Reading a nanobody interface with ribosome-binding factor A

The target is ribosome-binding factor A from Spirochaetales, a bacterial protein that helps the small ribosomal subunit mature. The site spans helices, strands and loops, and mixes hydrophobic side chains with polar and charged ones.

Target sequence: MSEYSGKRLENRILETISTMIVNGMIKNPNLSRFTSITEVDLSSDNANATVYVSCADERGLDKTVRALNSASGFIQTHIAKVLKTRNTPKLLFKADNSFIEGERLNNIIDEAMGRK

The binder is a nanobody, with this starting sequence: EVQLVESGGGLVQPGGSLRLSCVGSGRHSNFLSMGWYRQAPGQEPEFLARILFLSITSYADSVKGRFTISRDLAKSTVYLQMDYLKPEDTAVYYCNAYGGRYGVEAWGQGTQVTVSS

Predicted structure:
């Protein structure tokens, strides 16, 4: 029996990375404080994970993705420790360009960032 | 499929406190916004508080200083701490998830809060 099912492992990885970001464990000035992890997609053999990233500041999205990729080994090691996985996936962070934008979401973001 | 379940409601005296919990299952952690609304009978739903992205909080003016939103990512839970409750806070309180990759909105079934002597 595998340590985790694919879907359960995806959720646990997402939660672990999100917790690392919230707790300031990833020390990179290019990592936006307005970052969210929106999806984790594991390969069928659980060897690789694509991690999708969104950022309230679109200008900071590319920098945030690069910051996370530069820390991918550190993040992978932490995941292995927390989840006690024998074969922890390699991580590739990508910008999430697929979320649905609309007036409501944009207004929520602008209000939260003090742009109105 | 996303499911949100609220708990922690009840009857409390004016000036009292309650903490609401919202436990999510499925894909709730993929949403950009998690938060709380309330609705009294015959009224439109009222936004109270949200966490946007991982850590950005915002509050309706009517509850600033009295209500605090927080989350525990490991437990997939969002909390609303409500202090100094008034009879006007009486309503059904709903957890809401919005935005993100799937573009959908999810609501819990609600938990009743009644503030009365």
């Amino acid at each position: 029996m595998s340590e985790y099912s694919g879907k359960r492992l995806e959720n646990r990885i997402l939660e672990t990375i999100s917790t690392m970001i919230v707790n300031g464990m990833i020390k990179n000035p290019n990592l936006s404080r307005f970052t969210s992890i929106t999806e984790v997609d594991l390969s069928s053999d659980n060897a690789n994970a694509t991690v999708y990233v969104s950022c309230a500041d679109e200008r900071g999205l590319d920098k945030t993705v690069r910051a996370l990729n530069s820390a991918s080994g550190f993040i992978q090691t932490h995941i292995a420790k927390v989840l006690k996985t024998r074969n922890t996936p390699k991580l590739l962070f990508k910008a999430d360009n697929s979320f649905i934008e609309g007036e409501r979401l944009n207004n929520i973001i602008d209000e939260a960032m003090g742009r109105k | 499929e996303v499911q949100l379940v609220e708990s922690g409601g009840g009857l409390v005296q004016p000036g009292g406190s309650l903490r609401l919990s919202c436990v999510g299952s499925g894909r709730h952690s993929n949403f950009l916004s998690m938060g709380w609304y309330r609705q009294a009978p015959g009224q439109e739903p009222e936004f109270l508080a949200r966490i946007l992205f991982l850590s950005i909080t915002s509050y309706a003016d009517s509850v600033k200083g009295r209500f605090t939103i927080s989350r525990d990512l490991a437990k997939s839970t969002v909390y609303l701490q409500m202090d100094y409750l008034k009879p006007e806070d009486t309503a059904v309180y709903y957890c809401n998830a919005y935005g993100g990759r799937y573009g959908v909105e999810a609501w819990g079934q609600g938990t009743q809060v009644t503030v009365s002597s």

Every structure and binding outcome here comes from computation, and none from experiment. Residues are numbered sequentially along each chain, without an antibody numbering scheme.

At the outset, the binder's CDR2 loop lies against target Phe34, Thr35 and Ser36 and the helix carrying Ile21 and Val22. Its CDR3 meets a second target helix at Leu105 and Ile108, and forms salt bridges with target Asp96 and Arg104. Each design is made from the best so far, the current lead, and compared with it.

Take Phe53Gly and Ile56Phe together, both in the binder's CDR2. Is the pair favourable or unfavourable for binding?

Result: Favourable, by prediction, and both mutations enter the current lead. Binder Phe53 lay against a broad patch including target Phe34, Thr35, Ser36, Ala56 and Ile109, whereas glycine only grazes the first three. At binder position 56, isoleucine met only target Phe34, while phenylalanine also reaches Arg33 and Ala112. Elsewhere, binder Leu32 picks up target Ala56, binder Leu52 meets target Phe34, and binder Arg50 pairs with target Glu111. Relocating the ring may let the loop settle better, but neither mutation can be credited alone.

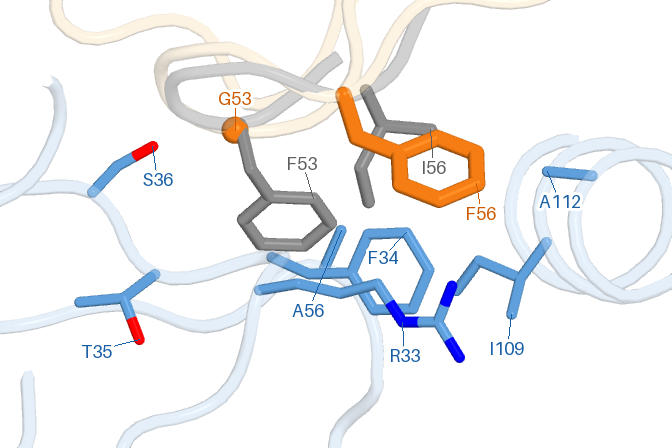
Phe53Gly and Ile56Phe, with old side chains in gray, new ones in orange, and target residues including Arg33, Phe34 and Ala112 in blue. These views use one predicted model apiece and draw its polar contacts as dashes; the text goes by what most predictions agree on, which may be fewer bonds.

Does the CDR2 variant Leu54Gln retain less affinity than the current lead?

Result: Yes, it is predicted to retain far less, so leucine stays. Binder Leu54 nestles among target Ser18, Ile21, Val22 and Ser36, and its backbone hydrogen bonds to that of target Thr35. The variant cannot be placed reliably on the target. A likely reason is that a polar amide gives up water here with little compensation from the hydrophobic side chains around it.

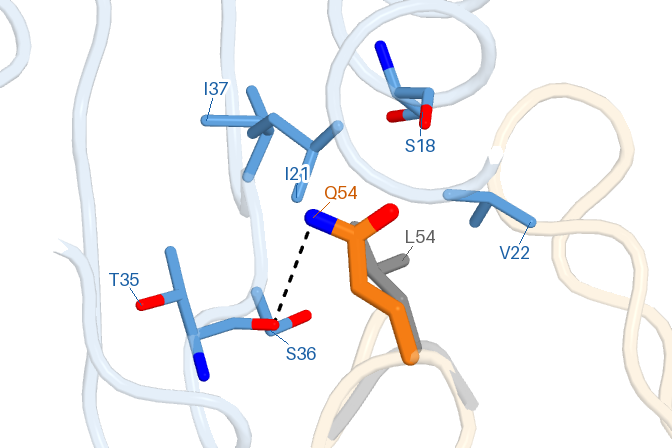
Leu54Gln beside target Ser18, Ile21, Val22, Thr35 and Ser36.

Can you tell me whether Phe56Ile in CDR2, combined with Tyr98Glu in CDR3, loses or gains affinity?

Result: It loses a great deal of predicted affinity, and neither mutation is kept. In the current lead, binder Phe56 covers target Arg33, Phe34 and Ala112, and binder Tyr98 rests on target Phe99, Arg104, Leu105 and Ile108. No dependable arrangement emerges for the variant. Since the starting design accommodated Ile56, suspicion falls on placing a carboxylate against a largely hydrophobic patch, though this design does not separate the two changes.

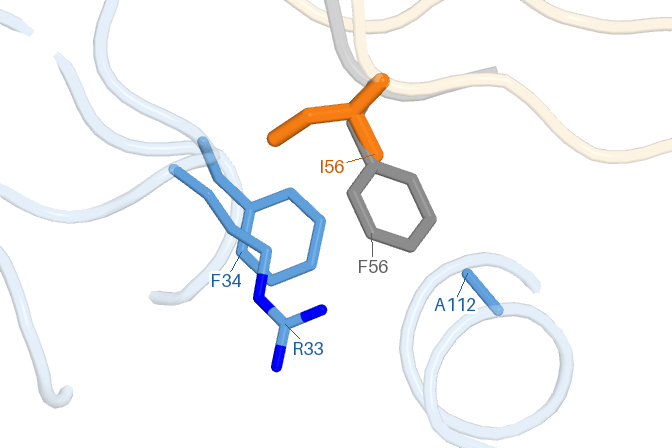
Phe56Ile, overlaid on the earlier design's pose, with target Arg33, Phe34 and Ala112.

Is Tyr98Leu, on its own in CDR3, favourable or unfavourable?

Result: Strongly favourable in the model, and this becomes the current lead. Leucine keeps the tyrosine's contacts with target Arg104 and Leu105 and gives up Phe99 and Ile108. Binder Gly100 gains a backbone hydrogen bond with target Ile100, and binder Leu32 reaches target Glu101. The gain comes even though binder Arg50 loses its salt bridge and now sits near the like charge of target Arg104. Perhaps a smaller hydrophobic side chain lets CDR3 seat more closely.

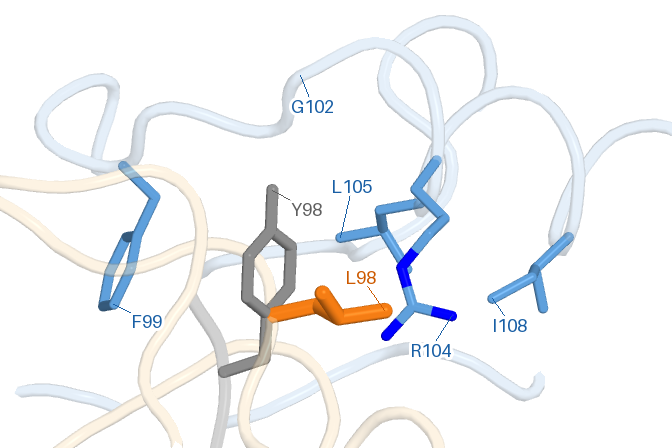
Tyr98Leu with target Phe99, Arg104, Leu105 and Ile108.

Does Leu52Pro, in CDR2, leave the binder with less affinity than the current lead?

Result: Yes, far less is expected, and the mutation is dropped. Binder Leu52 touches a hydrophobic cluster of target Phe34, Ile108 and Ile109, and the proline variant finds no convincing fit. Proline is also nonpolar, but it has less reach, restricts the backbone and lacks an amide hydrogen, so it may distort the loop.

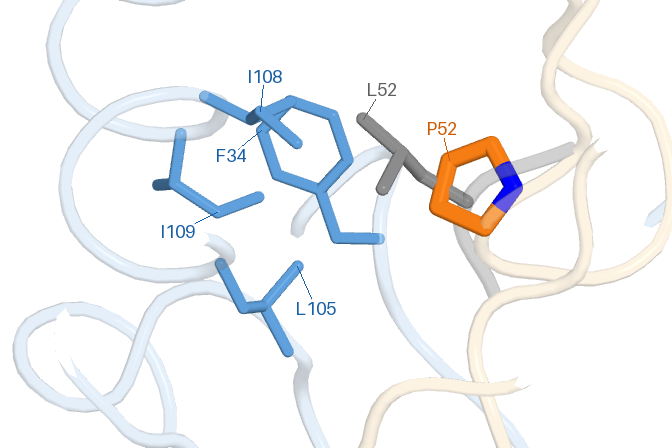
Leu52Pro, overlaid on the earlier design's pose, with target Phe34, Leu105, Ile108 and Ile109.

Would you say that Asn30Asp, in CDR1, loses or gains affinity?

Result: It loses heavily in computed affinity, so asparagine remains. Binder Asn30 lies against target Phe99, and with aspartate the binder's placement becomes uncertain. The two side chains are almost the same size, which suggests that the trouble is a negative charge beside an aromatic ring.

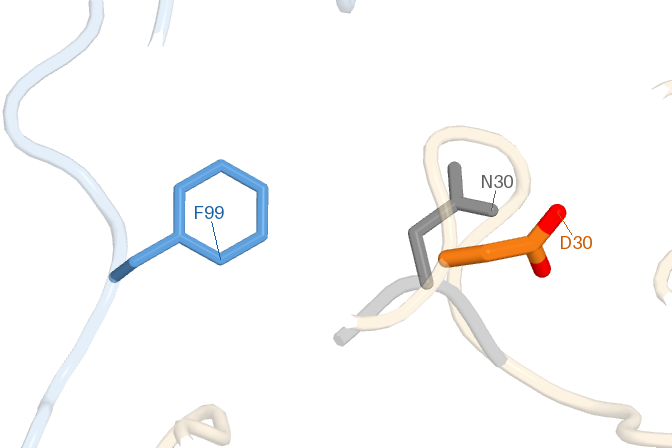
Asn30Asp, overlaid on the earlier design's pose, with target Phe99.

Consider Gly100Tyr in CDR3. Is it favourable or unfavourable for binding?

Result: Strongly unfavourable, as modelled, and glycine is kept. Tyrosine finds a contact with target Thr38, but the backbone hydrogen bond to target Ile100 disappears. Over in CDR2, binder Leu54 also loses target Val22. Glycine probably permits a close backbone approach that a bulky ring disturbs.

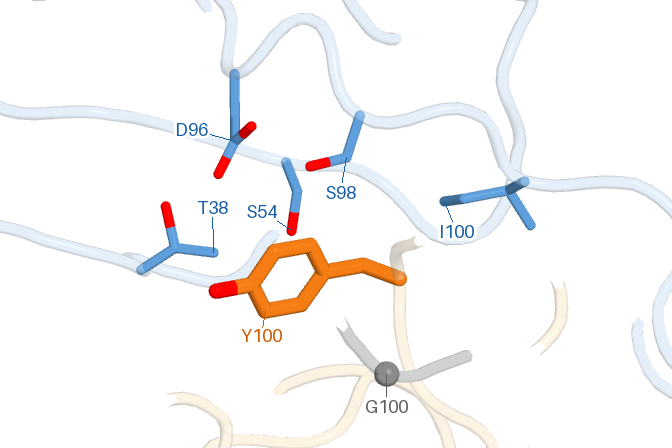
Gly100Tyr, with the old binder overlaid on the new pose, near target Thr38, Asp96, Ser98 and Ile100.

Does the CDR1 variant Ser33Asn hold less affinity than the current lead?

Result: Yes, much less by prediction, and it is set aside. Binder Ser33 only brushes target Leu105, while asparagine presses against it and the whole binder shifts. Neighbouring binder Leu32 gains target Ser36 but loses Ala56, Phe99 and Glu101. The larger polar side chain seems to make its own contact at its neighbour's expense.

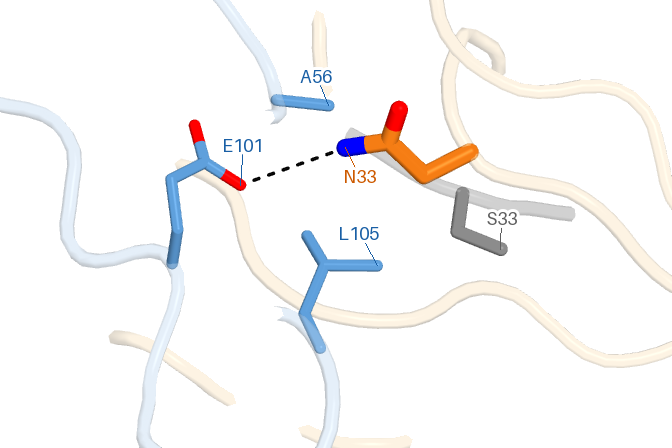
Ser33Asn with target Ala56, Glu101 and Leu105.

Now pair Leu32Val in CDR1 with Phe56Trp in CDR2. Is affinity lost or gained?

Result: Predicted affinity is lost, and the current lead stands. Valine keeps target Ala56, Phe99 and Leu105 but no longer reaches Glu101. Tryptophan keeps target Arg33 and Phe34 and adds Ala112, which binder Phe56 does not contact in this lead. Meanwhile binder Leu52 loses target Ile109, and binder Val104 loses target Gly102. Thinner packing may explain the loss, though either mutation could be responsible.

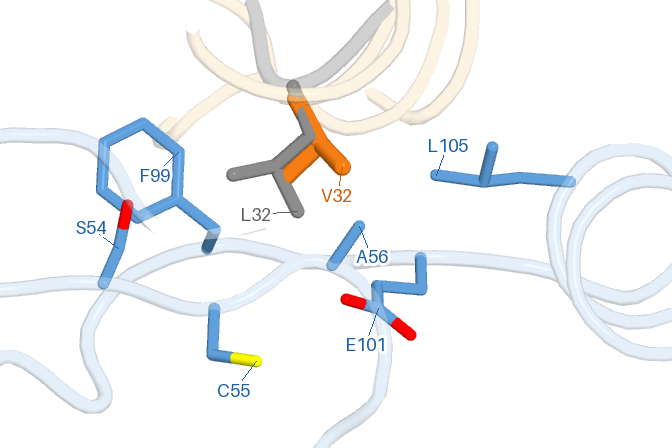
Leu32Val with target Ala56, Phe99, Glu101 and Leu105.

Is Ser33Ala, in CDR1, favourable or unfavourable?

Result: Favourable, the computation says, and alanine joins the current lead. Like serine, it makes only glancing contact with target Leu105, so the contacts do not explain the gain. Taken with the asparagine design, it suggests that this position prefers something small and nonpolar.

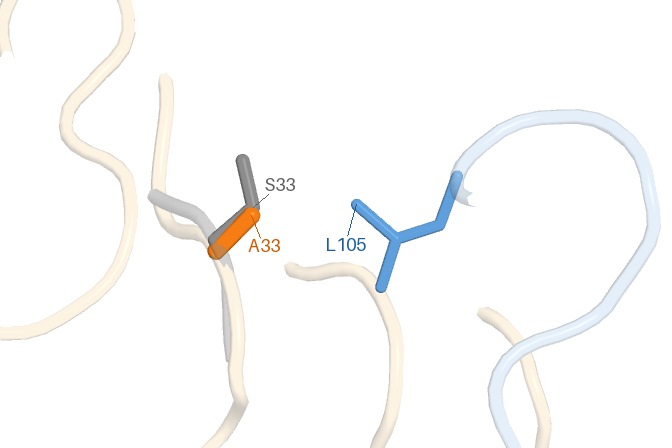
Ser33Ala beside target Leu105.

With Tyr102Gly in CDR3, does the binder retain less affinity?

Result: Yes, far less in the model, so tyrosine stays. Binder Tyr102 hardly reaches target Ile100, yet the glycine variant has no trustworthy bound position. So slight a contact cannot account for that. One possibility is that glycine loosens a loop whose shape supports other contacts.

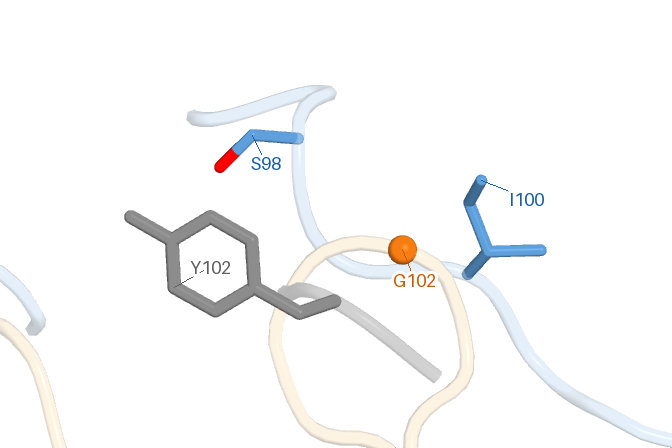
Tyr102Gly with target Ser98 and Ile100.

Could you tell me whether Ser55Asp, in CDR2, loses or gains affinity?

Result: Neither, as predicted affinity is about the same, and the current lead keeps serine. Both side chains rest against target Val22. Binder Leu73 gains a contact with that valine, while binder Asn96 loses a hydrogen bond to target Arg104. These changes may offset each other, and the new charge appears to be tolerated.

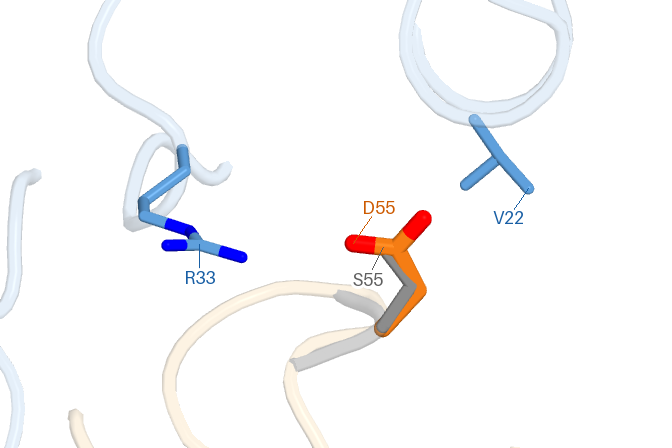
Ser55Asp with target Val22 and Arg33.

What of Leu52Ile in CDR2: favourable or unfavourable?

Result: Favourable by prediction, and it is carried into the current lead. Isoleucine keeps target Phe34 and Ile109 and lets go of Ile108. Binder Leu54 recovers its backbone hydrogen bond with target Thr35, which had lapsed along the way. Isoleucine branches close to the backbone and favours extended conformations, so it may align the loop in a way proline cannot.

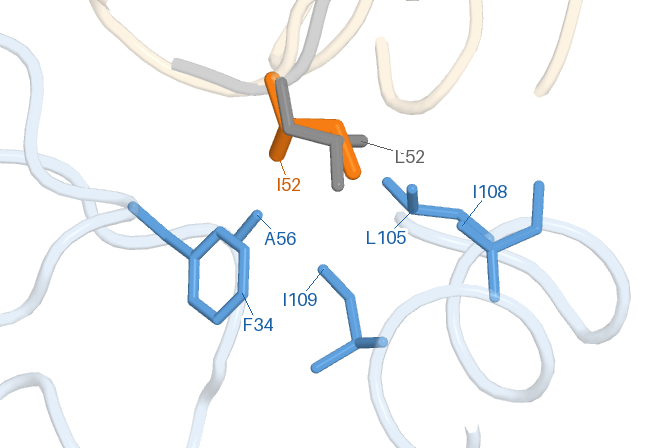
Leu52Ile with target Phe34, Ile108 and Ile109.

Does the CDR2 variant Arg50Asn retain less affinity than the current lead?

Result: Yes, it is expected to retain less, and arginine stays. Binder Arg50 sits near positively charged target Arg104, but it also leans on target Ile108. Asparagine removes the like charge and scarcely reaches Ile108, and binder Tyr37 and Asn96 both lose their hydrogen bonds to target Arg104. Those losses apparently outweigh any relief from repulsion.

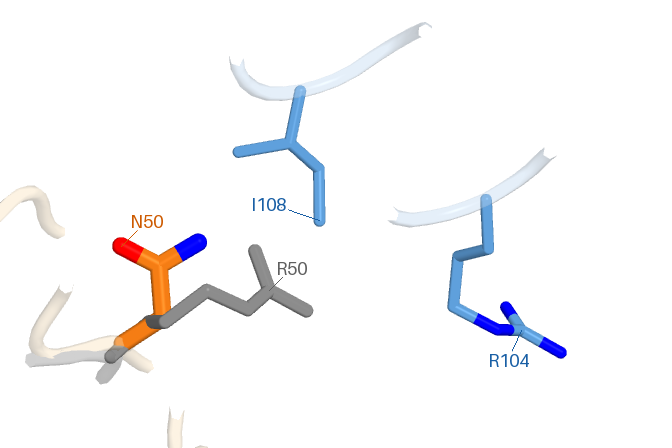
Arg50Asn with target Arg104 and Ile108.

Put Leu54Asp and Phe56Ser together in CDR2. Does this design lose or gain affinity?

Result: It suffers a large loss of modelled affinity, and both mutations are discarded. Binder Leu54 covered target Ile21 and Val22, and binder Phe56 covered target Arg33, Phe34 and, in this lead, Ala112. The variant yields no reliable complex. Short polar side chains probably leave both patches poorly covered, although their separate effects are unknown.

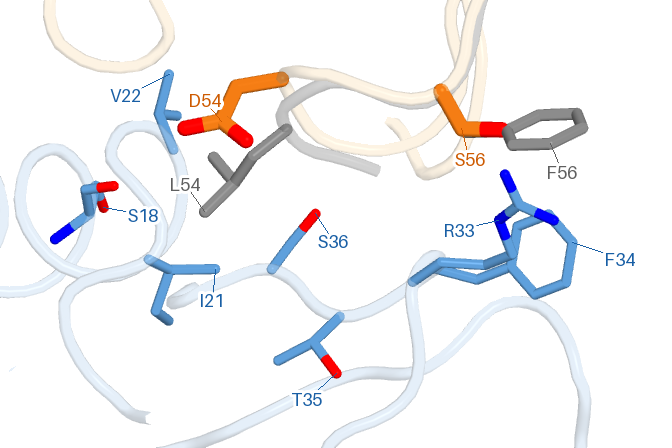
Leu54Asp and Phe56Ser, overlaid on the earlier design's pose, with target Ile21, Val22, Arg33 and Phe34.

Is Leu54Asp in CDR2 favourable or unfavourable when its partner is Tyr102Phe in CDR3?

Result: The pair is predicted to be strongly unfavourable, and the current lead is unchanged. Again the binder cannot be positioned with confidence. Phenylalanine preserves the ring of binder Tyr102, which only skims target Ile100, whereas aspartate brings a charge to where leucine met target Ile21 and Val22. Aspartate is the likelier cause, given the result for Leu54Gln, but it is never tested alone.

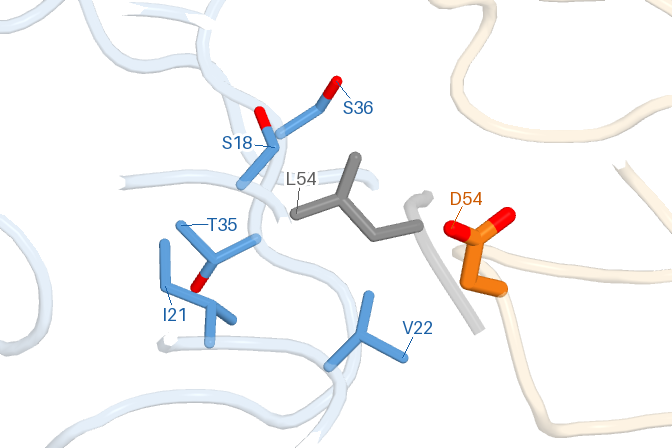
Leu54Asp with target Ser18, Ile21, Val22, Thr35 and Ser36.

The best design overall carries Ser33Ala, Leu52Ile, Phe53Gly, Ile56Phe and Tyr98Leu. It is predicted to bind far better than the starting nanobody, and its interface is modelled with confidence.

Final sequence: EVQLVESGGGLVQPGGSLRLSCVGSGRHSNFLAMGWYRQAPGQEPEFLARIIGLSFTSYADSVKGRFTISRDLAKSTVYLQMDYLKPEDTAVYYCNALGGRYGVEAWGQGTQVTVSS

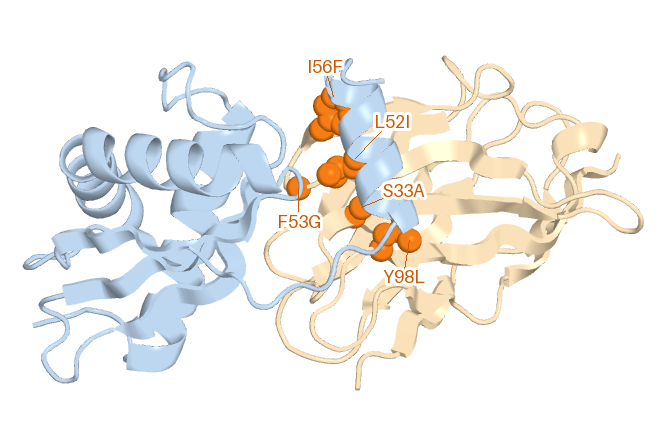
The whole final complex, with the target in pale blue, the binder in pale orange, and side chains that differ from the start as orange spheres.

So what does this target want from a binder? In CDR2, the predictions favour hydrophobic side chains of the right shape: Leu54 against target Ile21 and Val22, Ile52 against target Phe34 and Ile109, and Phe56, introduced together with Gly53, over target Arg33 and Phe34. The long binder Arg50, reaching target Ile108, is preferred to asparagine. Around target Leu105, they favour leucine at binder positions 32 and 98 and a small alanine at 33.

Polar contacts complete the modelled interface. The backbones of binder Leu54 and Gly100 pair with target Thr35 and Ile100 respectively, and binder Arg101 forms a salt bridge with target Asp96. Target Arg104 takes a salt bridge from binder Glu105 and hydrogen bonds from binder Tyr37 and Asn96, although none of these side-chain partners is tested by mutation.

On the binder, the predictions argue against polar side chains at 54, aspartate at 30, proline at 52, added bulk at 33 or 100, glycine at 102 and, less certainly, a negative charge at 98. They favour side chains that fit the hydrophobic patches while leaving the backbone hydrogen bonds in place.